Client: The target is coenzyme PQQ synthesis protein D (PqqD) from Rhodobacterales: MDHNTFYKTHPDVVSTQTGDELVLLSFKTDTYYGLNPVGAHMWALLGEGASVETLCATLVAEYSVPEEVLRRDVVAVMTDLDAQSLIVAQEG

The starting binder is: NLPGPPSEEVYRNLLEEYIRKRARAEGVSFEDLLKGFYESAAKEFEKALPGIKKEAKSEELLAYLIFRFLRRYLYNNWPKILRRARNQ

Modelled complex:
């Protein structure tokens, strides 16, 4: 995944909070996906448009984890969301 | 990755979030779209309900099948629903 490509949440995907997790549903693909609190924070930022780089820059200020660990987790979540068609690459 | 389908409350919340999102995009009230959706779907839902009840072996599966019908109807019939909401 290119770390500077901007993504935005897919227009047919909605979310709701249940317990400590955010549940996503694509009305287009009928796919459910769950996000933990860090992932939910990423999802909120993706609603405005974000790249791996901008997500890492924002989240490193918020969480007490090594930056390399955070970056690997951000890339993994972004890769999953893209693979499930829950986010859309923006024309740069 | 969630195991199995969510609860009925989660299904309802997701359906309503979709309607809210579309209402904002179209500049139409959430209430009008919700009403237009349910009024538009009523006849087809009544036709589908006996089959859904026959298939559903549990309350969990019943809720899933009902909301799957409603989700698919909403997605596949959006122009009709929007027109009905605007003619309220």
């Amino acid at each position: 995944m290119d770390h500077n490509t901007f993504y935005k949440t897919h227009p047919d995907v909605v979310s709701t909070q249940t317990g400590d997790e955010l549940v996503l549903l694509s009305f287009k693909t009928d796919t459910y996906y769950g996000l933990n609190p860090v992932g939910a924070h990423m999802w909120a930022l993706l609603g405005e448009g974000a790249s791996v780089e901008t997500l890492c820059a924002t989240l490193v200020a918020e969480y007490s984890v090594p930056e390399e660990v955070l970056r690997r987790d951000v890339v993994a979540v972004m890769t999953d969301l893209d693979a499930q068609s829950l986010i859309v690459a923006q024309e740069g | 990755n969630l195991p199995g389908p969510p609860s009925e409350e989660v299904y309802r919340n997701l359906l309503e979030e979709y309607i809210r999102k579309r209402a904002r995009a179209e500049g139409v009230s959430f209430e009008d779209l919700l009403k237009g959706f349910y009024e538009s779907a009523a006849k087809e839902f009544e036709k589908a309900l006996p089959g859904i009840k026959k298939e559903a072996k549990s309350e969990e599966l019943l809720a899933y099948l009902i909301f799957r019908f409603l989700r698919r109807y909403l997605y596949n019939n959006w122009p009709k629903i929007l027109r009905r909401a605007r003619n309220q």

Consultant: All the structures and outcomes here are computed predictions, with no experiment behind them.

Client: The first mutant is p.Tyr75Arg, in binder helix 3. The tyrosine hydrogen-bonds to target Asp12 and lies against Phe27 and Lys28. How does arginine do?

Consultant: It ranks worse than the start, which remains the reference, our best design so far. Arg75 hydrogen-bonds to the backbone of target Phe27 and forms a salt bridge with Asp30, while binder Val10 reaches target Val23. These apparently cannot make up for the tyrosine's ring and hydroxyl.

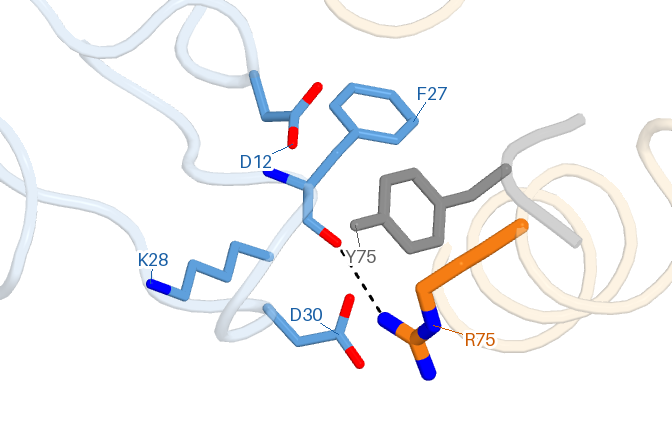
Replacement p.Tyr75Arg, with the old side chain gray, the new one orange, and target Asp12, Phe27, Lys28 and Asp30 blue. In every panel, a dashed line is a polar contact in that particular model; a bond that most other predictions lack is treated as absent in the text.

Client: What about p.Leu14Ala, p.Lys21Met, p.Gly36Ala and p.Phe37Leu? In binder helix 1, Leu14 covers target Val14, Ser15, Thr16 and Leu25, and Lys21 hydrogen-bonds to the target backbone at His10, Pro11 and Val13. The other two, in helix 2, make no lasting contact.

Consultant: This ranks far worse, with no reliable binding arrangement predicted. Alanine removes nonpolar bulk and methionine cannot donate lysine's hydrogen bonds. Either could matter, but the four replacements cannot be separated.

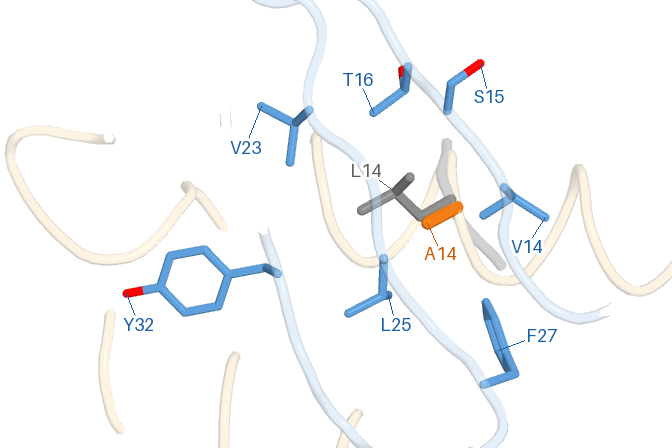
Replacement p.Leu14Ala beside target Val14, Ser15, Thr16 and Leu25.

Client: Next come p.Asn1Tyr, p.Glu17Arg and p.Arg68Gln. The binder's terminal Asn1 grazes target Tyr33 and Gly34, its Glu17 rests on target Val14, and its Arg68 has no stable partner.

Consultant: The mutant ranks far worse, despite new hydrogen bonds from Tyr1, Arg17 and Gln68 to target Glu21, the Ser15 backbone and Asp30, respectively. Binder Tyr75 loses its bond to target Asp12, but the contacts do not readily explain so large a drop.

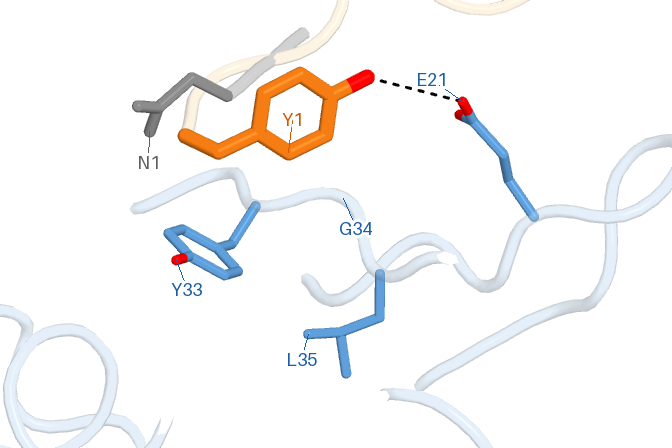
Replacement p.Asn1Tyr near target Glu21, Tyr33 and Gly34.

Client: And p.Tyr75Trp, putting a larger ring where tyrosine meets target Asp12, Phe27 and Lys28?

Consultant: Tryptophan ranks worse. It touches all three, and binder Phe67 reaches target Tyr32, but the hydrogen bond to Asp12 disappears. An aromatic ring alone seems insufficient; tyrosine's size and polar tip probably fit these target loops better.

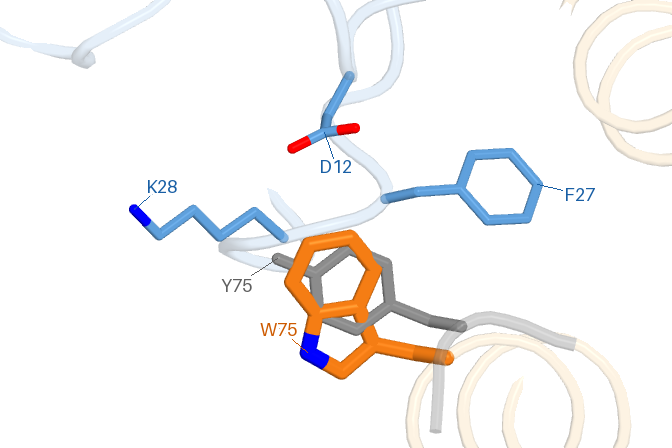
Replacement p.Tyr75Trp with target Asp12, Phe27 and Lys28.

Client: In helix 1, binder Tyr18 hydrogen-bonds to target Asp12 and sits against Val14 and Phe27. What does p.Tyr18Ile do?

Consultant: On its own, it makes the design rank far worse. The binder can no longer be placed with confidence. The shorter, branched isoleucine probably cannot span the nonpolar surface that the flat ring covers.

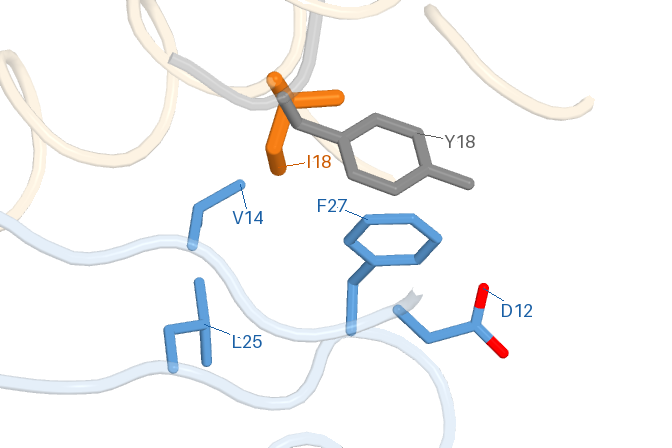
Replacement p.Tyr18Ile with target Asp12, Val14, Leu25 and Phe27.

Client: Its neighbor Glu17 leans on target Val14. How about p.Glu17Trp?

Consultant: That also ranks far worse and leaves the complex uncertain. The bulky ring may not fit beside this target strand, or the negative charge may matter in a way the contacts do not show.

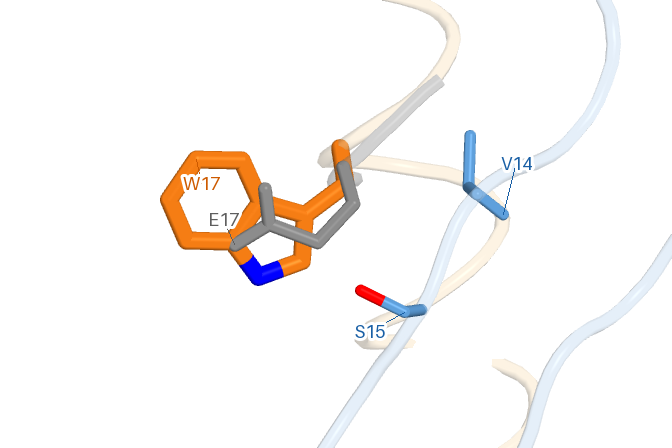
Replacement p.Glu17Trp beside target Val14 and Ser15.

Client: Then p.Trp78Phe, in helix 3, where tryptophan has no consistent contact with the target?

Consultant: This mutant ranks better and becomes the reference. Phe78 stays off the target too, so the contacts give no explanation. A smaller ring might sit more comfortably within the binder.

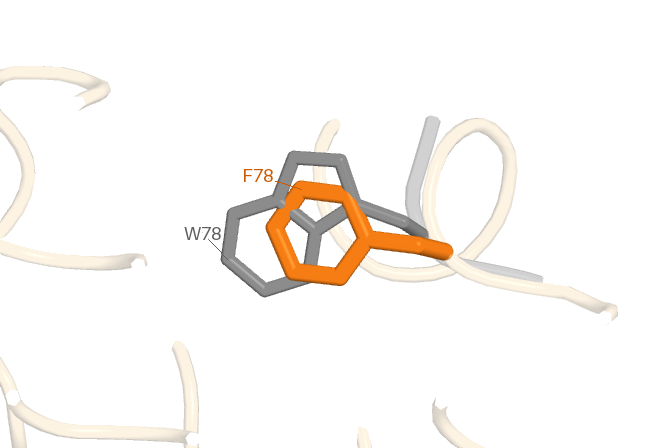
Replacement p.Trp78Phe, with no target residue close enough to draw.

Client: What of p.Tyr11Ile, p.Leu34Glu and p.Ala63Ile, one in each helix? Binder Tyr11 rests on target Tyr32, and the others lie outside the interface.

Consultant: Together they rank better, and all three join Phe78 in the reference. Ile11 only brushes target Tyr32, while Glu34 and Ile63 gain no partner. A ring at position 11 thus looks dispensable. The benefit may lie in the binder's own fold, though no single replacement can be credited.

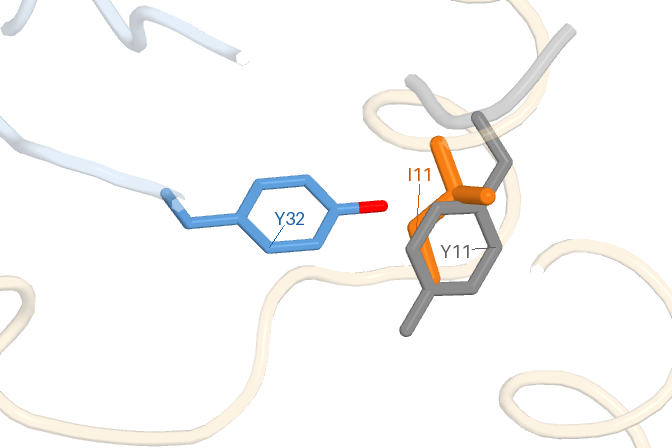
Replacement p.Tyr11Ile near target Tyr32.

Client: Now take p.Leu2Gly, p.Val10Met, p.Arg72Leu and p.Tyr75Phe. In this reference, Leu2 touches target Tyr32, Val10 touches target Thr18 and Val23, Arg72 pairs with target Asp30, and Tyr75 still bonds to target Asp12.

Consultant: The combination ranks far worse. Gly2 and Leu72 let go of the target, Met10 keeps only target Val23, and Phe75 keeps the packing without the hydrogen bond. Removing polar links to both target aspartates is a plausible cause, even though binder Tyr18 regains a bond to Asp12 that the reference lacks.

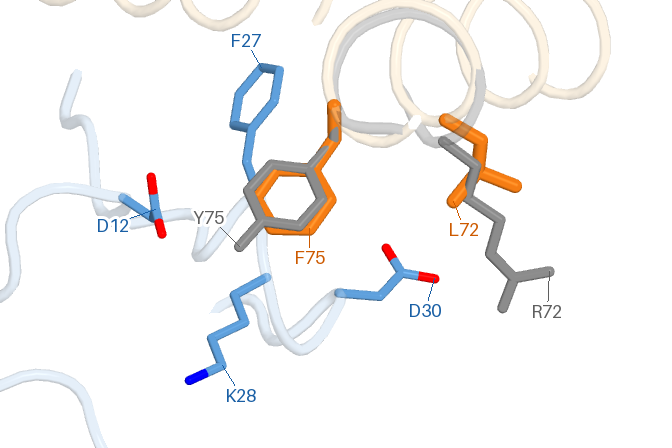
Replacements p.Tyr75Phe and p.Arg72Leu with target Asp12, Phe27, Lys28 and Asp30.

Client: How do p.Pro6Ala, p.Glu17Asp and p.Arg71Met fare? Binder loop residue Pro6 lies on target Tyr32, and Glu17 on target Val14. Binder Arg71 lies across target Leu25, Phe27 and Tyr32, hydrogen-bonding to that tyrosine and forming a salt bridge with Asp30.

Consultant: They rank far worse, with no trustworthy complex to inspect. Methionine could mimic arginine's nonpolar stem but not its charged end. Losing the rigid proline or shortening the glutamate could also contribute.

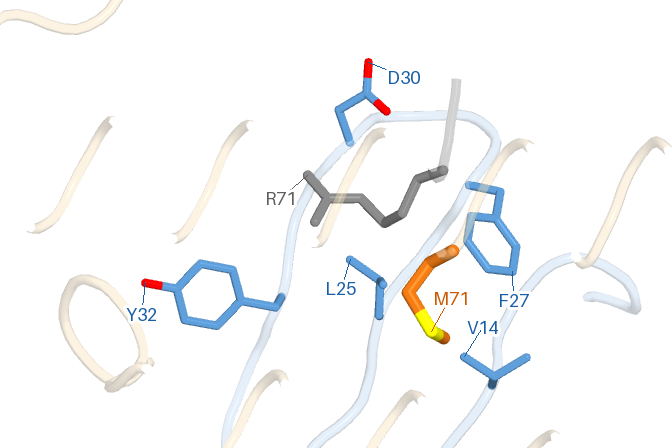
Replacement p.Arg71Met among target Leu25, Phe27, Asp30 and Tyr32.

Client: Consider p.Asn1Gly, p.Asn13Asp, p.Tyr18Asn and p.Lys21His. Binder Asn1 skims target Tyr32 through Gly34, Asn13 touches target Thr16, Tyr18 covers target Val14 and Phe27, and Lys21 bonds to the target backbone at Pro11 and Val13.

Consultant: Again the ranking is far worse, and the binder's placement is unresolved. Asparagine lacks the ring at position 18, as isoleucine does, and histidine lacks lysine's reach. Both are suspects, without ruling out the other two.

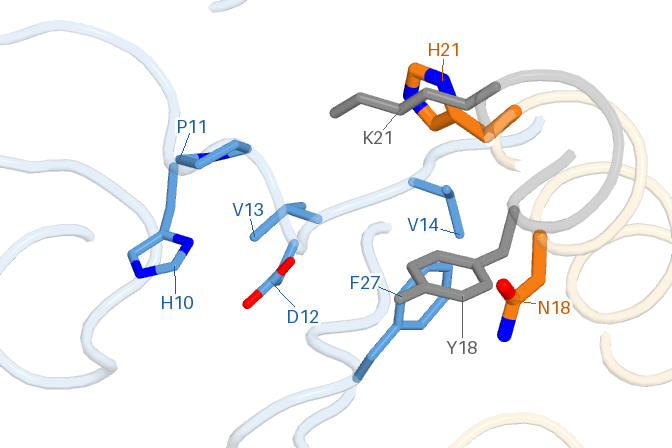
Replacements p.Lys21His and p.Tyr18Asn near target Pro11, Val13, Val14 and Phe27.

Client: And p.Asn1Trp, p.Tyr18Met and p.Tyr75Trp? These change that lightly touching terminus and both binder tyrosines on target Phe27.

Consultant: This set ranks far worse. Trp1 reaches target Leu35 and Val77, and Met18 keeps target Val14 and Phe27, but Trp75 touches only Phe27. Binder Leu15 and Arg71 come off Phe27, and Arg71 loses its bond to target Tyr32. New peripheral contacts apparently do not offset a disturbed center.

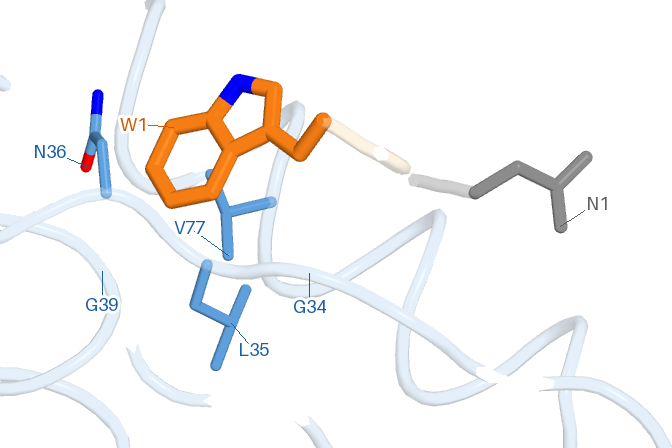
Replacement p.Asn1Trp near target Gly34, Leu35 and Val77, with the old binder laid onto the new pose.

Client: What happens with p.Pro5Leu, p.Ile11Gln, p.Leu61Glu and p.Asn87Gln? Binder Ile11 brushes target Tyr32; the rest, in the opening loop and helix 3, have no regular target partner.

Consultant: The result ranks better, so all four enter the reference. Gln11 brushes the same tyrosine and the others remain unengaged, leaving the gain unexplained by contacts. Glutamine generally suits helices better than isoleucine or asparagine, which might help.

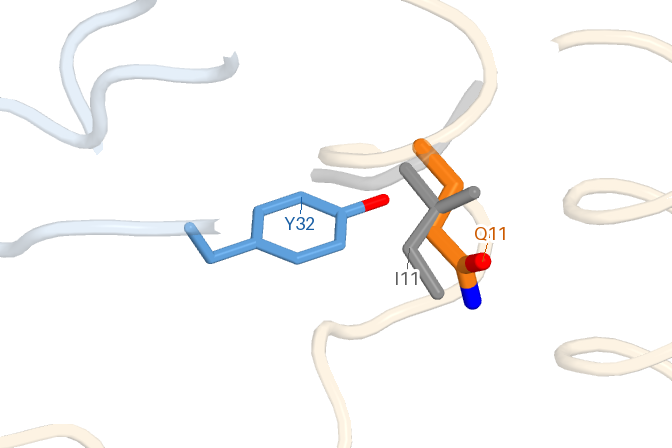
Replacement p.Ile11Gln near target Tyr32.

Client: Next are p.Gln11Val, p.Asn13His, p.Leu15Lys and p.Tyr75Ile. Binder Gln11 grazes target Tyr32, Asn13 meets target Thr16, and Leu15 and Tyr75 both touch target Phe27, with Tyr75 also reaching target Asp12 and Lys28.

Consultant: That mutant ranks far worse and yields no dependable arrangement. Putting a charge beside target Phe27 while removing a ring probably spoils its nonpolar surroundings, although neither change is isolated.

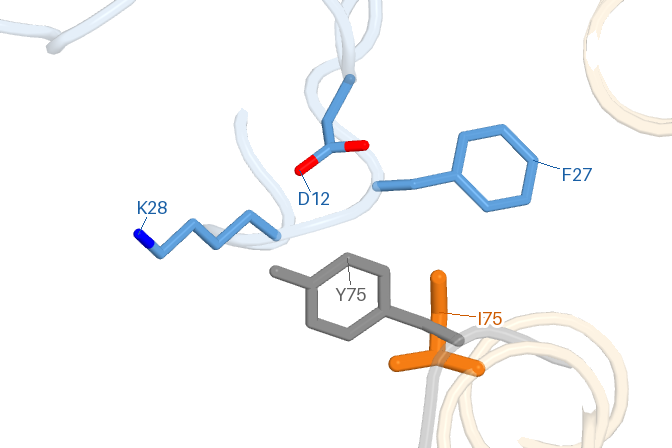
Replacement p.Tyr75Ile with target Asp12, Phe27 and Lys28.

Client: How about p.Gln11Met, p.Leu15Ile and p.Arg71Lys? That alters the light touch on target Tyr32, the leucine on Phe27, and the arginine spanning Leu25, Phe27, Asp30 and Tyr32.

Consultant: It ranks about the same, so the reference stays. Met11 skims target Tyr32, and Ile15 only just reaches target Phe27. Lys71 gives up target Tyr32 but keeps Leu25, Phe27 and the Asp30 salt bridge, suggesting that a long stem with a positive tip is what counts there.

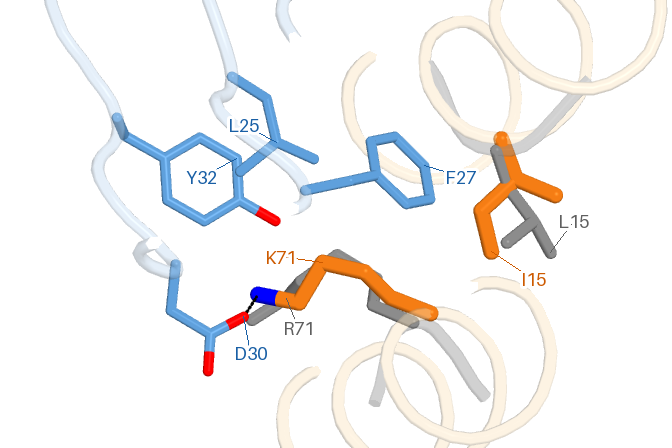
Replacements p.Arg71Lys and p.Leu15Ile with target Leu25, Phe27, Asp30 and Tyr32.

Client: And p.Asn13Tyr, where the helix 1 asparagine rests on target Thr16?

Consultant: The ranking is essentially unchanged, and the reference is kept. Tyr13 still touches target Thr16, so there seems to be room for a ring. Binder Val10 loses target Thr18 and Val23, and Tyr75 loses its bond to target Asp12, so that bond alone probably does not explain the preference for Tyr75.

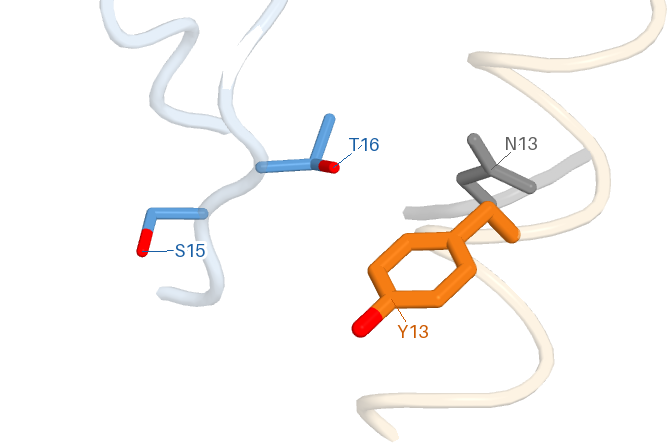
Replacement p.Asn13Tyr beside target Ser15 and Thr16.

Client: Which design is best overall?

Consultant: The current reference: NLPGLPSEEVQRNLLEEYIRKRARAEGVSFEDLEKGFYESAAKEFEKALPGIKKEAKSEEELIYLIFRFLRRYLYNNFPKILRRARQQ

Relative to the start, it carries p.Pro5Leu, p.Tyr11Gln, p.Leu34Glu, p.Leu61Glu, p.Ala63Ile, p.Trp78Phe and p.Asn87Gln. It ranks far better and its interface is confidently predicted, although none of the new side chains makes firm contact with the target.

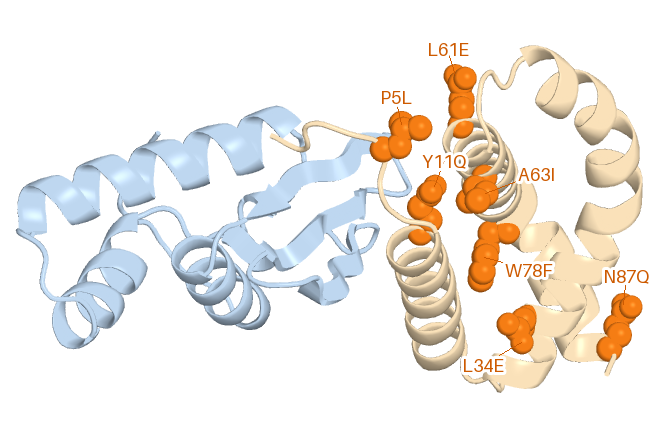
The final complex, with the target pale blue, the binder pale orange and side chains that differ from the start as orange spheres.

Client: What does this target want from a binder?

Consultant: The predictions favor nonpolar cover over target Val14, Leu25 and Phe27, supplied by binder Leu14 and Tyr18, with an aliphatic residue at 15. Around that patch, they favor tyrosine at 75 facing target Asp12 and Phe27, lysine at 21 reaching the target backbone, and positive side chains at 71 and 72 beside target Asp30. Glutamate is the favored residue at 17. Single replacements support positions 17, 18 and 75; the others rest on contacts and combined mutants.

Binder positions 11 and 13 look more tolerant, and the gains come at or beyond the interface's edge. The predictions argue against replacing Tyr18 or Tyr75, adding bulk at 17, removing those positive charges, or trading central packing for extra contacts at the terminus.